Client: What surface does this minibinder cover?

Consultant: A mostly helical patch of charged and nonpolar side chains, plus part of a neighboring strand, on an RNase H type-1 domain-containing protein from a viral metagenome.

Client: The target sequence, possibly one domain of that protein, is: MMQNMQKITRYFFTNSPKIIPAYGENSFEYVLKFDGCSKGNPGPAGAGAVLYYNDREIWYNRKFVGRKETNNYAEYCGLLLGLNEALRENIRELKVCGDSQLVIKQMKGEYKLKSENLYPLYTEAKSMEKQFDKIVYEHIYRQYNSRADELANAALEDQDFVDEIKSGFKS

The starting binder, 66 residues long, is: MTEEQKRTVDRVAQRAFGRLKISRLRQQIDILRERLAATEDPAMREMLQHAIAWLQRRLAEAIREQ

Computed backbone of the complex, before any changes:
């Protein structure tokens, strides 16, 4: 299963047309969109991430984050999920979009990080950031982030289903 | 799996996934396949396989309804 996903992703990258990107702060071939959500904040939380090459979806993933996590924590998990894949695929110039003004502004250096539980995730994201040749963070409105939102919620739905199945089989 | 266990999985799957649109059904199948690949418990594997089969049938139905 994982081998097939990696094979498909590698095939797309190797067969994509070579396009010289327009050099500029907002001109990128690769775009990451991420999201995180929590039921109750804190509560069960999920994260999602999607990579695009020239507006075509080339990769996605989602993750159940935990049973008692905040929205902000889940948002950072979505960010890390996407940054990690971008680096694994040797993407060196990346535009990163999310609908959390807090996370986007913290990564841009405009907001200070005050929540200690976010420090490990923030520090890891900054470490990954250093490995890119060019990276830009942009806030986008929720209606433009629907794919990442769907993935984050799907991770929650999957966990709910598994939990209910386990509960229904107790006897 | 017993027949009662199969009915339980069908009931839970219908409640959780029965109204999902095609794109969400495809996504949910991928999610359960990934969980199945990470699951070693034989009983849980059987339940996941049954749920994936249920989703595949629902997906086929949803495609025909278009």

Consultant: The structures are computed, so every effect on binding is a prediction rather than a measurement. Replacements are always in the binder, and the partners they touch belong to the target.

Client: How do Gln5→Ala and Gln27→Ala fare? Gln5, in helix 1, rests on Phe169, and Gln27, in helix 2, on Leu151.

Consultant: The calculation strongly disfavors them and finds no reliable binding position. Alanine may be too short for those contacts. The start remains the working design.

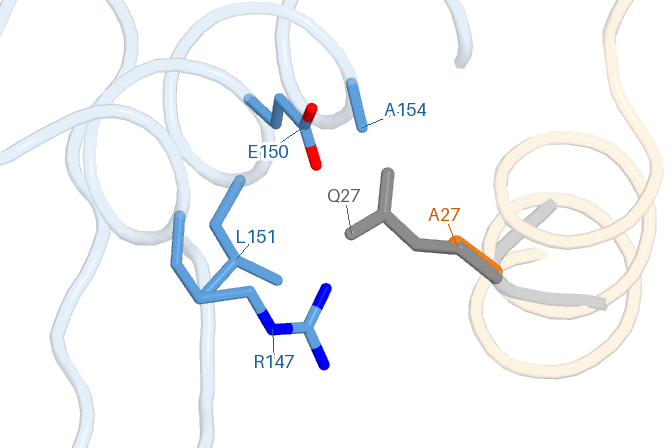
Gln27→Ala on the earlier pose, with the old side chain gray, the new orange, and target residues including Glu150 and Leu151 blue. Each close-up shows one of several predicted models, with close polar atoms joined by dashes; a bond that most other predictions lack is treated as absent in the text.

Client: And Ile31→Val with Glu34→Asp? Ile31 lies against Arg62, Ala154 and Asp158, while Glu34 forms a salt bridge with Arg62.

Consultant: This design underperforms in silico, and its placement is uncertain. Shortening both neighbors of target Arg62 together may loosen the fit.

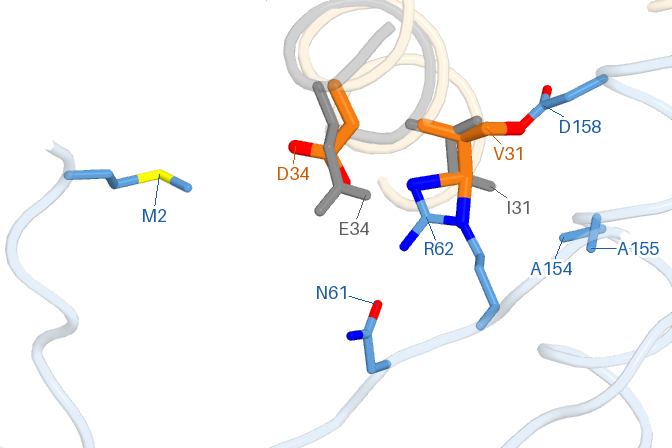
Ile31→Val and Glu34→Asp near target Arg62, Ala154 and Asp158.

Client: What about Phe17→Leu with Gln27→Ala? Phe17, in helix 1, meets Phe161, and Gln27 meets Leu151.

Consultant: They are predicted to destabilize the complex. No dependable pose emerges, though losing ring-to-ring packing could contribute.

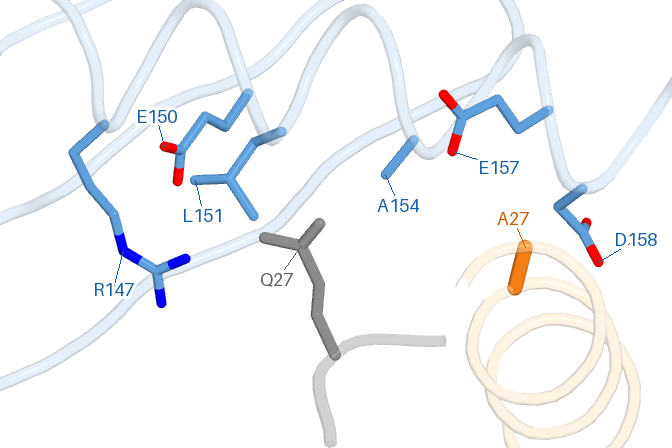
Gln27→Ala overlaid near target Glu150, Leu151 and Ala154.

Client: Phe17→Val and Ile31→Met, changing the contacts at Phe161 and around Ala154?

Consultant: Heavily disfavored, with no trustworthy pose. Valine lacks the ring's reach and methionine is longer and more flexible than isoleucine, so either could be responsible.

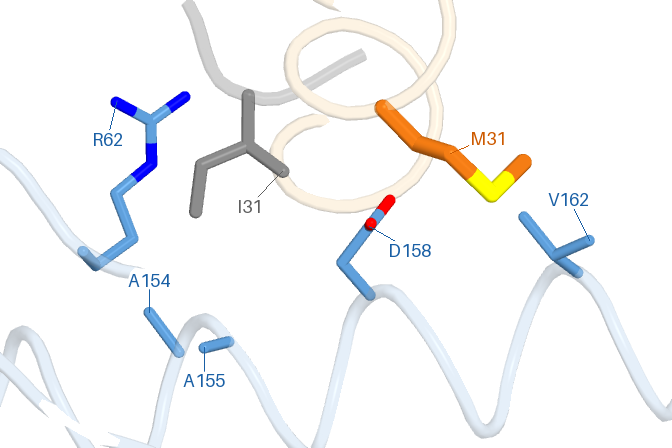
Ile31→Met overlaid near target Arg62, Ala154 and Asp158.

Client: Glu34→Asp with Ala43→Leu? Glu34 pairs with Arg62, while Ala43, in helix 3, has no lasting partner.

Consultant: This outperforms the start in silico and becomes the working design. Asp34 keeps the salt bridge and Leu43 reaches Phe169. Binder Arg15 adds packing against Glu164, while Gln27 leaves Leu151. Covering the target's aromatic ring plausibly helps, although neither replacement appears alone.

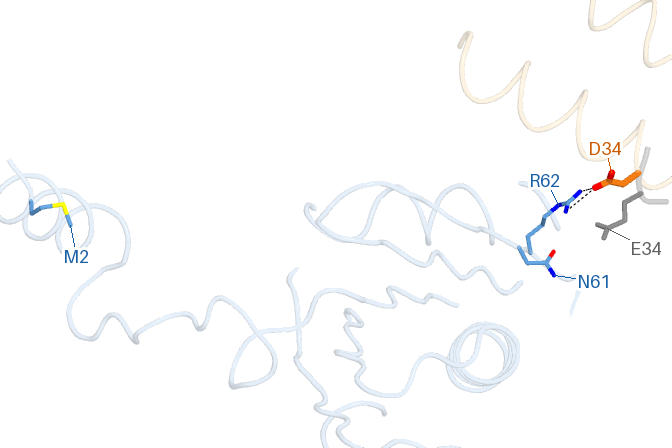
Glu34→Asp beside target Asn61 and Arg62.

Client: From there, Phe17→Tyr and Ile31→Thr? The old residues touch Phe161 and the Ala154 patch, respectively.

Consultant: The design underperforms badly in silico, and its position is unresolved. Both replacements add hydroxyls, which may be costly to bury.

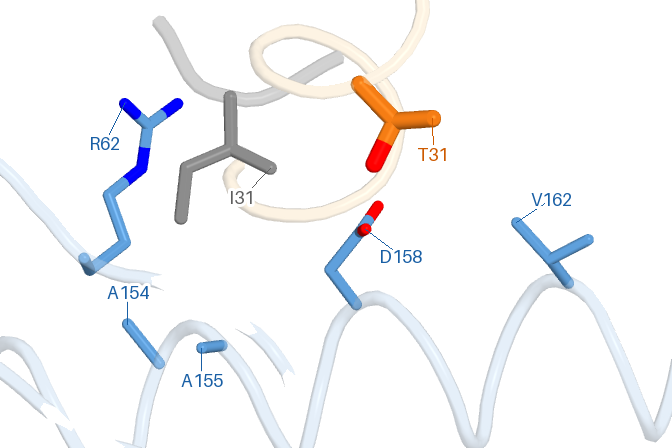
Ile31→Thr overlaid near target Arg62, Ala154 and Asp158.

Client: Leu20→Phe with Arg24→Leu? Leu20, in a loop, grazes Glu157. Arg24, in helix 2, forms a salt bridge with it and leans on Glu150.

Consultant: A large destabilization is predicted, without a clear pose. Removing a positive charge and adding nonpolar bulk probably suits this acidic patch poorly.

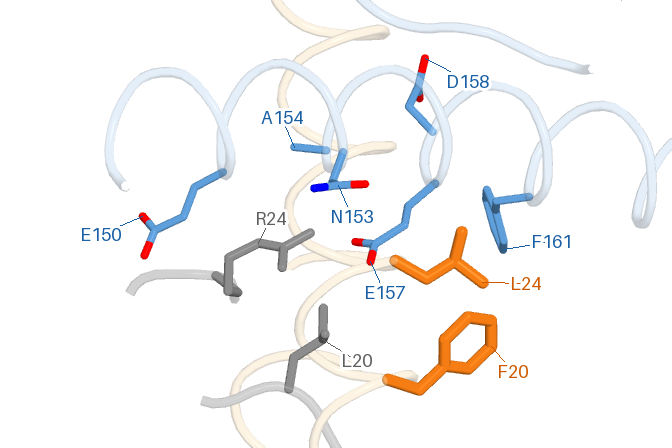
Leu20→Phe and Arg24→Leu overlaid near target Glu150 and Glu157.

Client: Suppose Phe17→Tyr, at the Phe161 contact, comes with Ile31→Val, at the Ala154 patch.

Consultant: That is strongly disfavored, again with uncertain placement. Avoiding threonine's hydroxyl brings no rescue, which casts suspicion on tyrosine, but valine may carry its own cost.

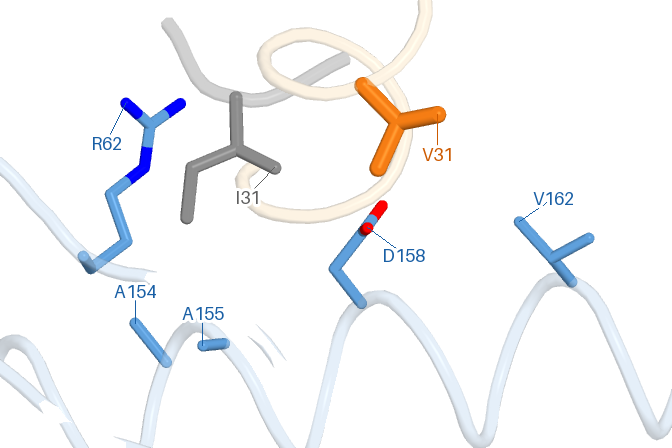
Ile31→Val overlaid near target Arg62, Ala154 and Asp158.

Client: Gln5→Arg and Arg35→Ala? Gln5 touches Phe169. Arg35, in helix 2, pairs with Asp158 and lies against Val162.

Consultant: The calculation rates it about level, so the working design stays. Arg5 has no stable partner, and Ala35 meets Ile165 in a different pose. That rearrangement may mask the cost of losing the salt bridge.

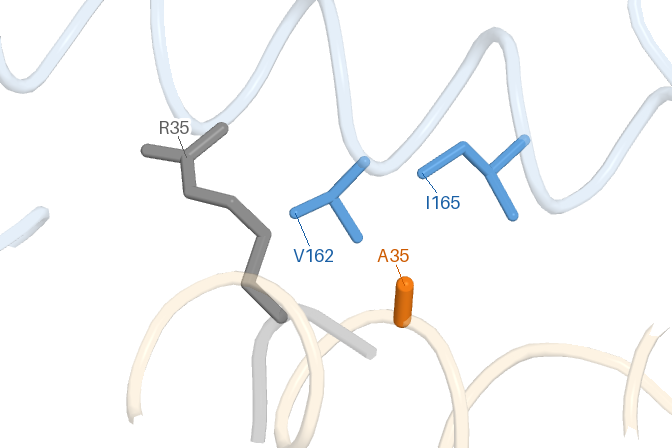
Arg35→Ala near target Val162 and Ile165, with the old binder overlaid on the new pose.

Client: Gln5→Phe with Val9→Phe? Both helix 1 residues contact Phe169, and Val9 also meets Ile165.

Consultant: They underperform by a wide margin in silico, with no settled pose. The added rings may crowd this patch.

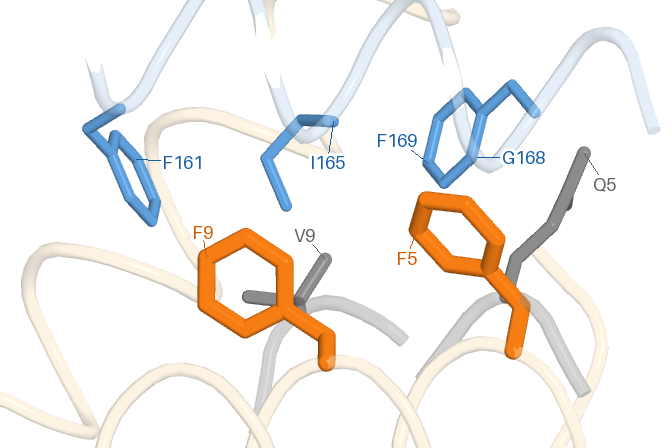
Gln5→Phe and Val9→Phe overlaid near target Ile165 and Phe169.

Client: Val9→Ile and Gln27→His? Val9 sits on Ile165 and Phe169, and Gln27 now hydrogen-bonds to Glu150.

Consultant: The calculation sharply disfavors the pair and cannot place it reliably. Extra bulk at position 9 or a poorly fitting histidine might explain it.

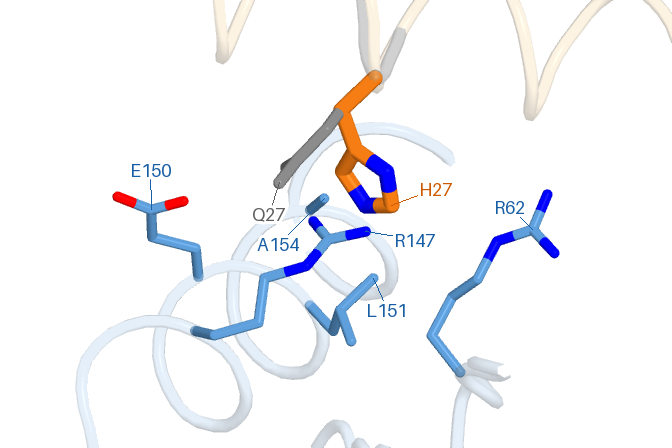
Gln27→His overlaid near target Glu150 and Leu151.

Client: Lys21→Thr with Gln27→Ile? Lys21, in the loop, has no consistent contact, and Gln27 has that bond to Glu150.

Consultant: They are predicted to stabilize the complex greatly, and both enter the working design. Ile27 nestles against Glu150, Leu151 and Ala154, while Thr21 only brushes Glu150. Binder Ser23 gains hydrogen bonds to Arg147 and Glu150, and Met1 reaches Phe169, although Arg15 loses its packing on Glu164 and Leu32 its packing on Phe161. Isoleucine's nonpolar fit is a likely contributor, but the loop replacement may share the credit.

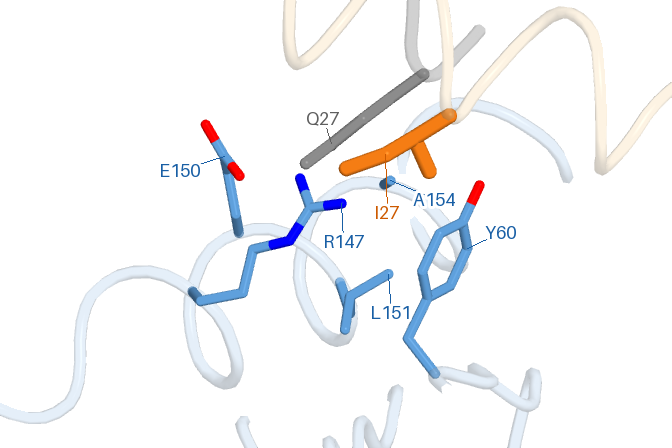
Gln27→Ile among target Glu150, Leu151 and Ala154.

Client: On that background, Gln5→Tyr and Ala13→Trp? Gln5 rests on Phe169, and Ala13, also in helix 1, skims Phe161.

Consultant: Strongly disfavored, with no credible placement. Tryptophan may need far more room than alanine leaves.

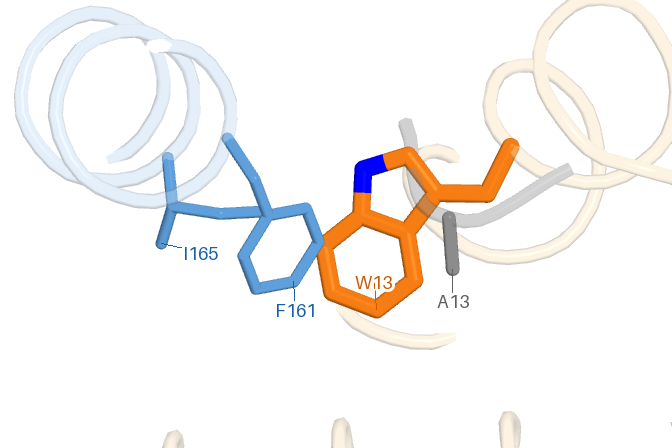
Ala13→Trp overlaid near target Phe161 and Ile165.

Client: Gln28→Asn with Ile31→Ala? Both helix 2 residues touch Asp158, and Ile31 also meets Arg62 and Ala154.

Consultant: Predicted binding is essentially unchanged, and neither is kept. Asn28 hydrogen-bonds to Glu157, and Ala31 retains Arg62 and Asp158. Binder Ala16 gains packing on Phe161, as do Leu20 and Arg24 on Glu157, while Met1, Val9 and Leu43 leave Phe169. The gains and losses may cancel.

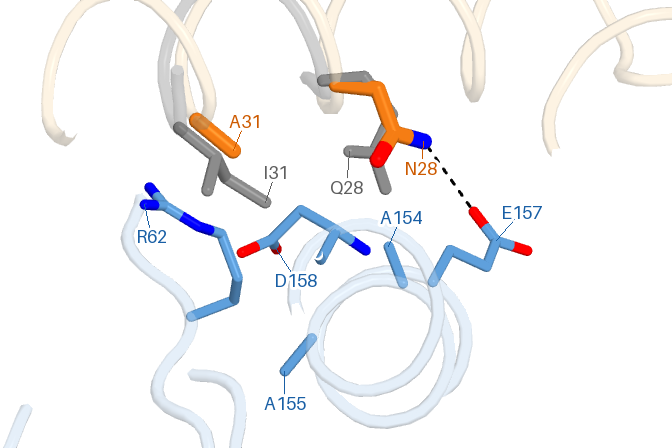
Gln28→Asn and Ile31→Ala near target Arg62, Glu157 and Asp158.

Client: Ala13→Val and Phe17→Val? Ala13 just reaches Phe161, while Phe17 presses against it.

Consultant: The design underperforms severely in silico and has no dependable pose. Added bulk at position 13 apparently cannot substitute for the ring at 17.

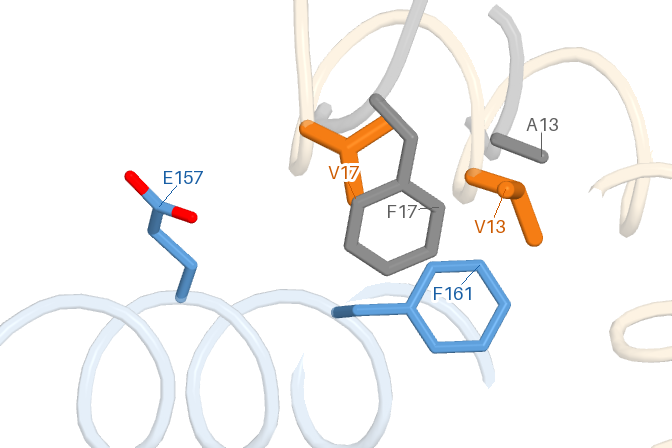
Ala13→Val and Phe17→Val overlaid near target Glu157 and Phe161.

Client: Val9→Trp with Leu20→Lys? Val9 contacts Ile165 and Phe169, and Leu20 lightly touches Glu157.

Consultant: The calculation disfavors them. Lys20 makes a salt bridge with Glu157, and Trp9 lies on Phe161 and Ile165. However, binder Thr8 loses Phe169, Arg24 loses Glu150 and Gln28 loses Asp158, suggesting that the large ring may disturb the seating.

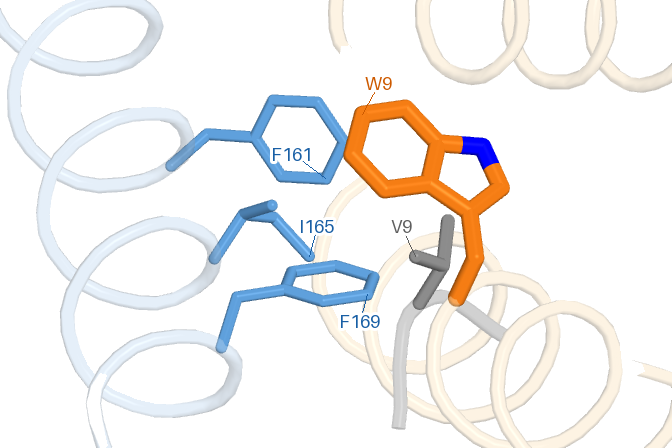
Val9→Trp beside target Phe161, Ile165 and Phe169.

Client: Leu32→Glu and Met47→Phe? Leu32, in helix 2, brushes Asp158 and Phe161. Met47, in helix 3, spans Phe161, Ile165 and Phe169.

Consultant: They are predicted to destabilize the complex greatly, leaving its arrangement uncertain. Glutamate could repel target Asp158, and a rigid ring may fit less well than pliable methionine.

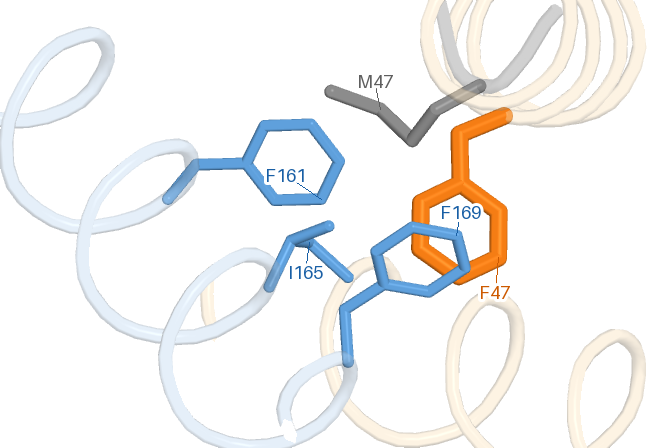
Met47→Phe beside target Phe161, Ile165 and Phe169.

Client: Gln28→Arg with Arg35→Tyr? Gln28 touches Asp158. Arg35 forms a salt bridge with Asp158, hydrogen-bonds to Gln159 and rests on Val162.

Consultant: This is heavily disfavored. Yet Arg28 forms salt bridges with Glu157 and Asp158, and Tyr35 keeps contact with Asp158, Gln159 and Val162. The salt bridge from position 35 goes, binder Met1 and Val9 leave Phe169, and Ser23 loses Glu150, but with other gains elsewhere, the contacts don't explain so large a drop.

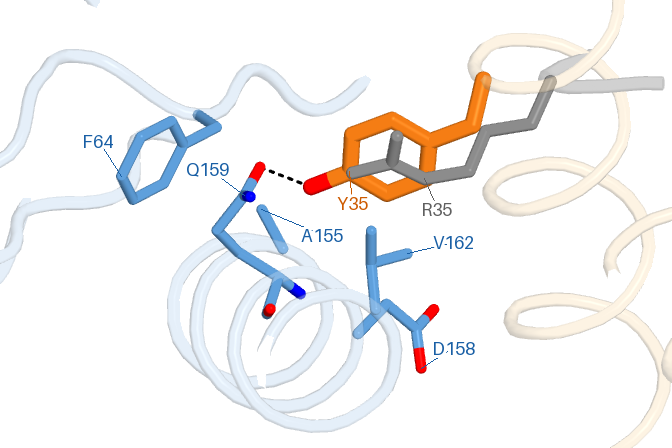
Arg35→Tyr near target Asp158, Gln159 and Val162.

Client: Which design comes out best overall?

Consultant: The one carrying Lys21→Thr, Gln27→Ile, Glu34→Asp and Ala43→Leu. It far outperforms the start in silico, with a confidently modeled interface.

Its sequence is: MTEEQKRTVDRVAQRAFGRLTISRLRIQIDILRDRLAATEDPLMREMLQHAIAWLQRRLAEAIREQ

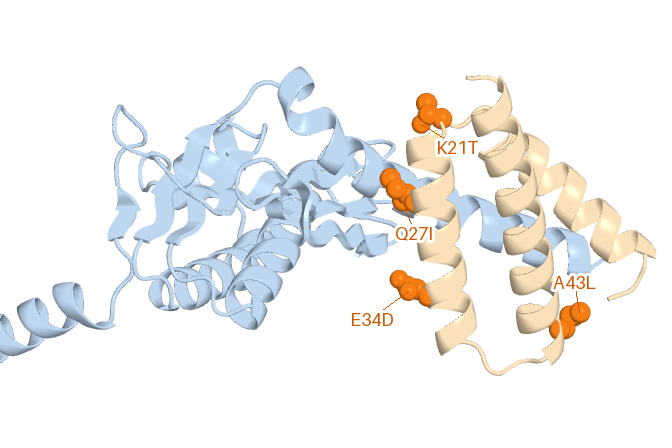
The final complex, with the target pale blue, the binder pale orange and side chains that differ from the start as orange spheres.

Client: So what does this target want from a binder?

Consultant: The predictions favor close nonpolar packing bordered by polar partners. Binder Val9, Val12, Phe17, Leu43 and Met47 cover the target's Phe161, Ile165 and Phe169, while Ile27 covers Leu151 and Ala154. Around them, binder Arg15, Arg24 and Arg35 pair with Glu164, Glu157 and Asp158, respectively, Asp34 pairs with Arg62, and Ser23 supplies hydrogen bonds. Alanine is tolerated at 31 or 35, but each case comes with another replacement and rearranged contacts.

They favor keeping phenylalanine at 17, small side chains at 9 and 13, and a positive charge at 24, while avoiding extra rings on helix 1 and an acid near target Asp158. Because the replacements come in pairs, each single-position preference remains an inference.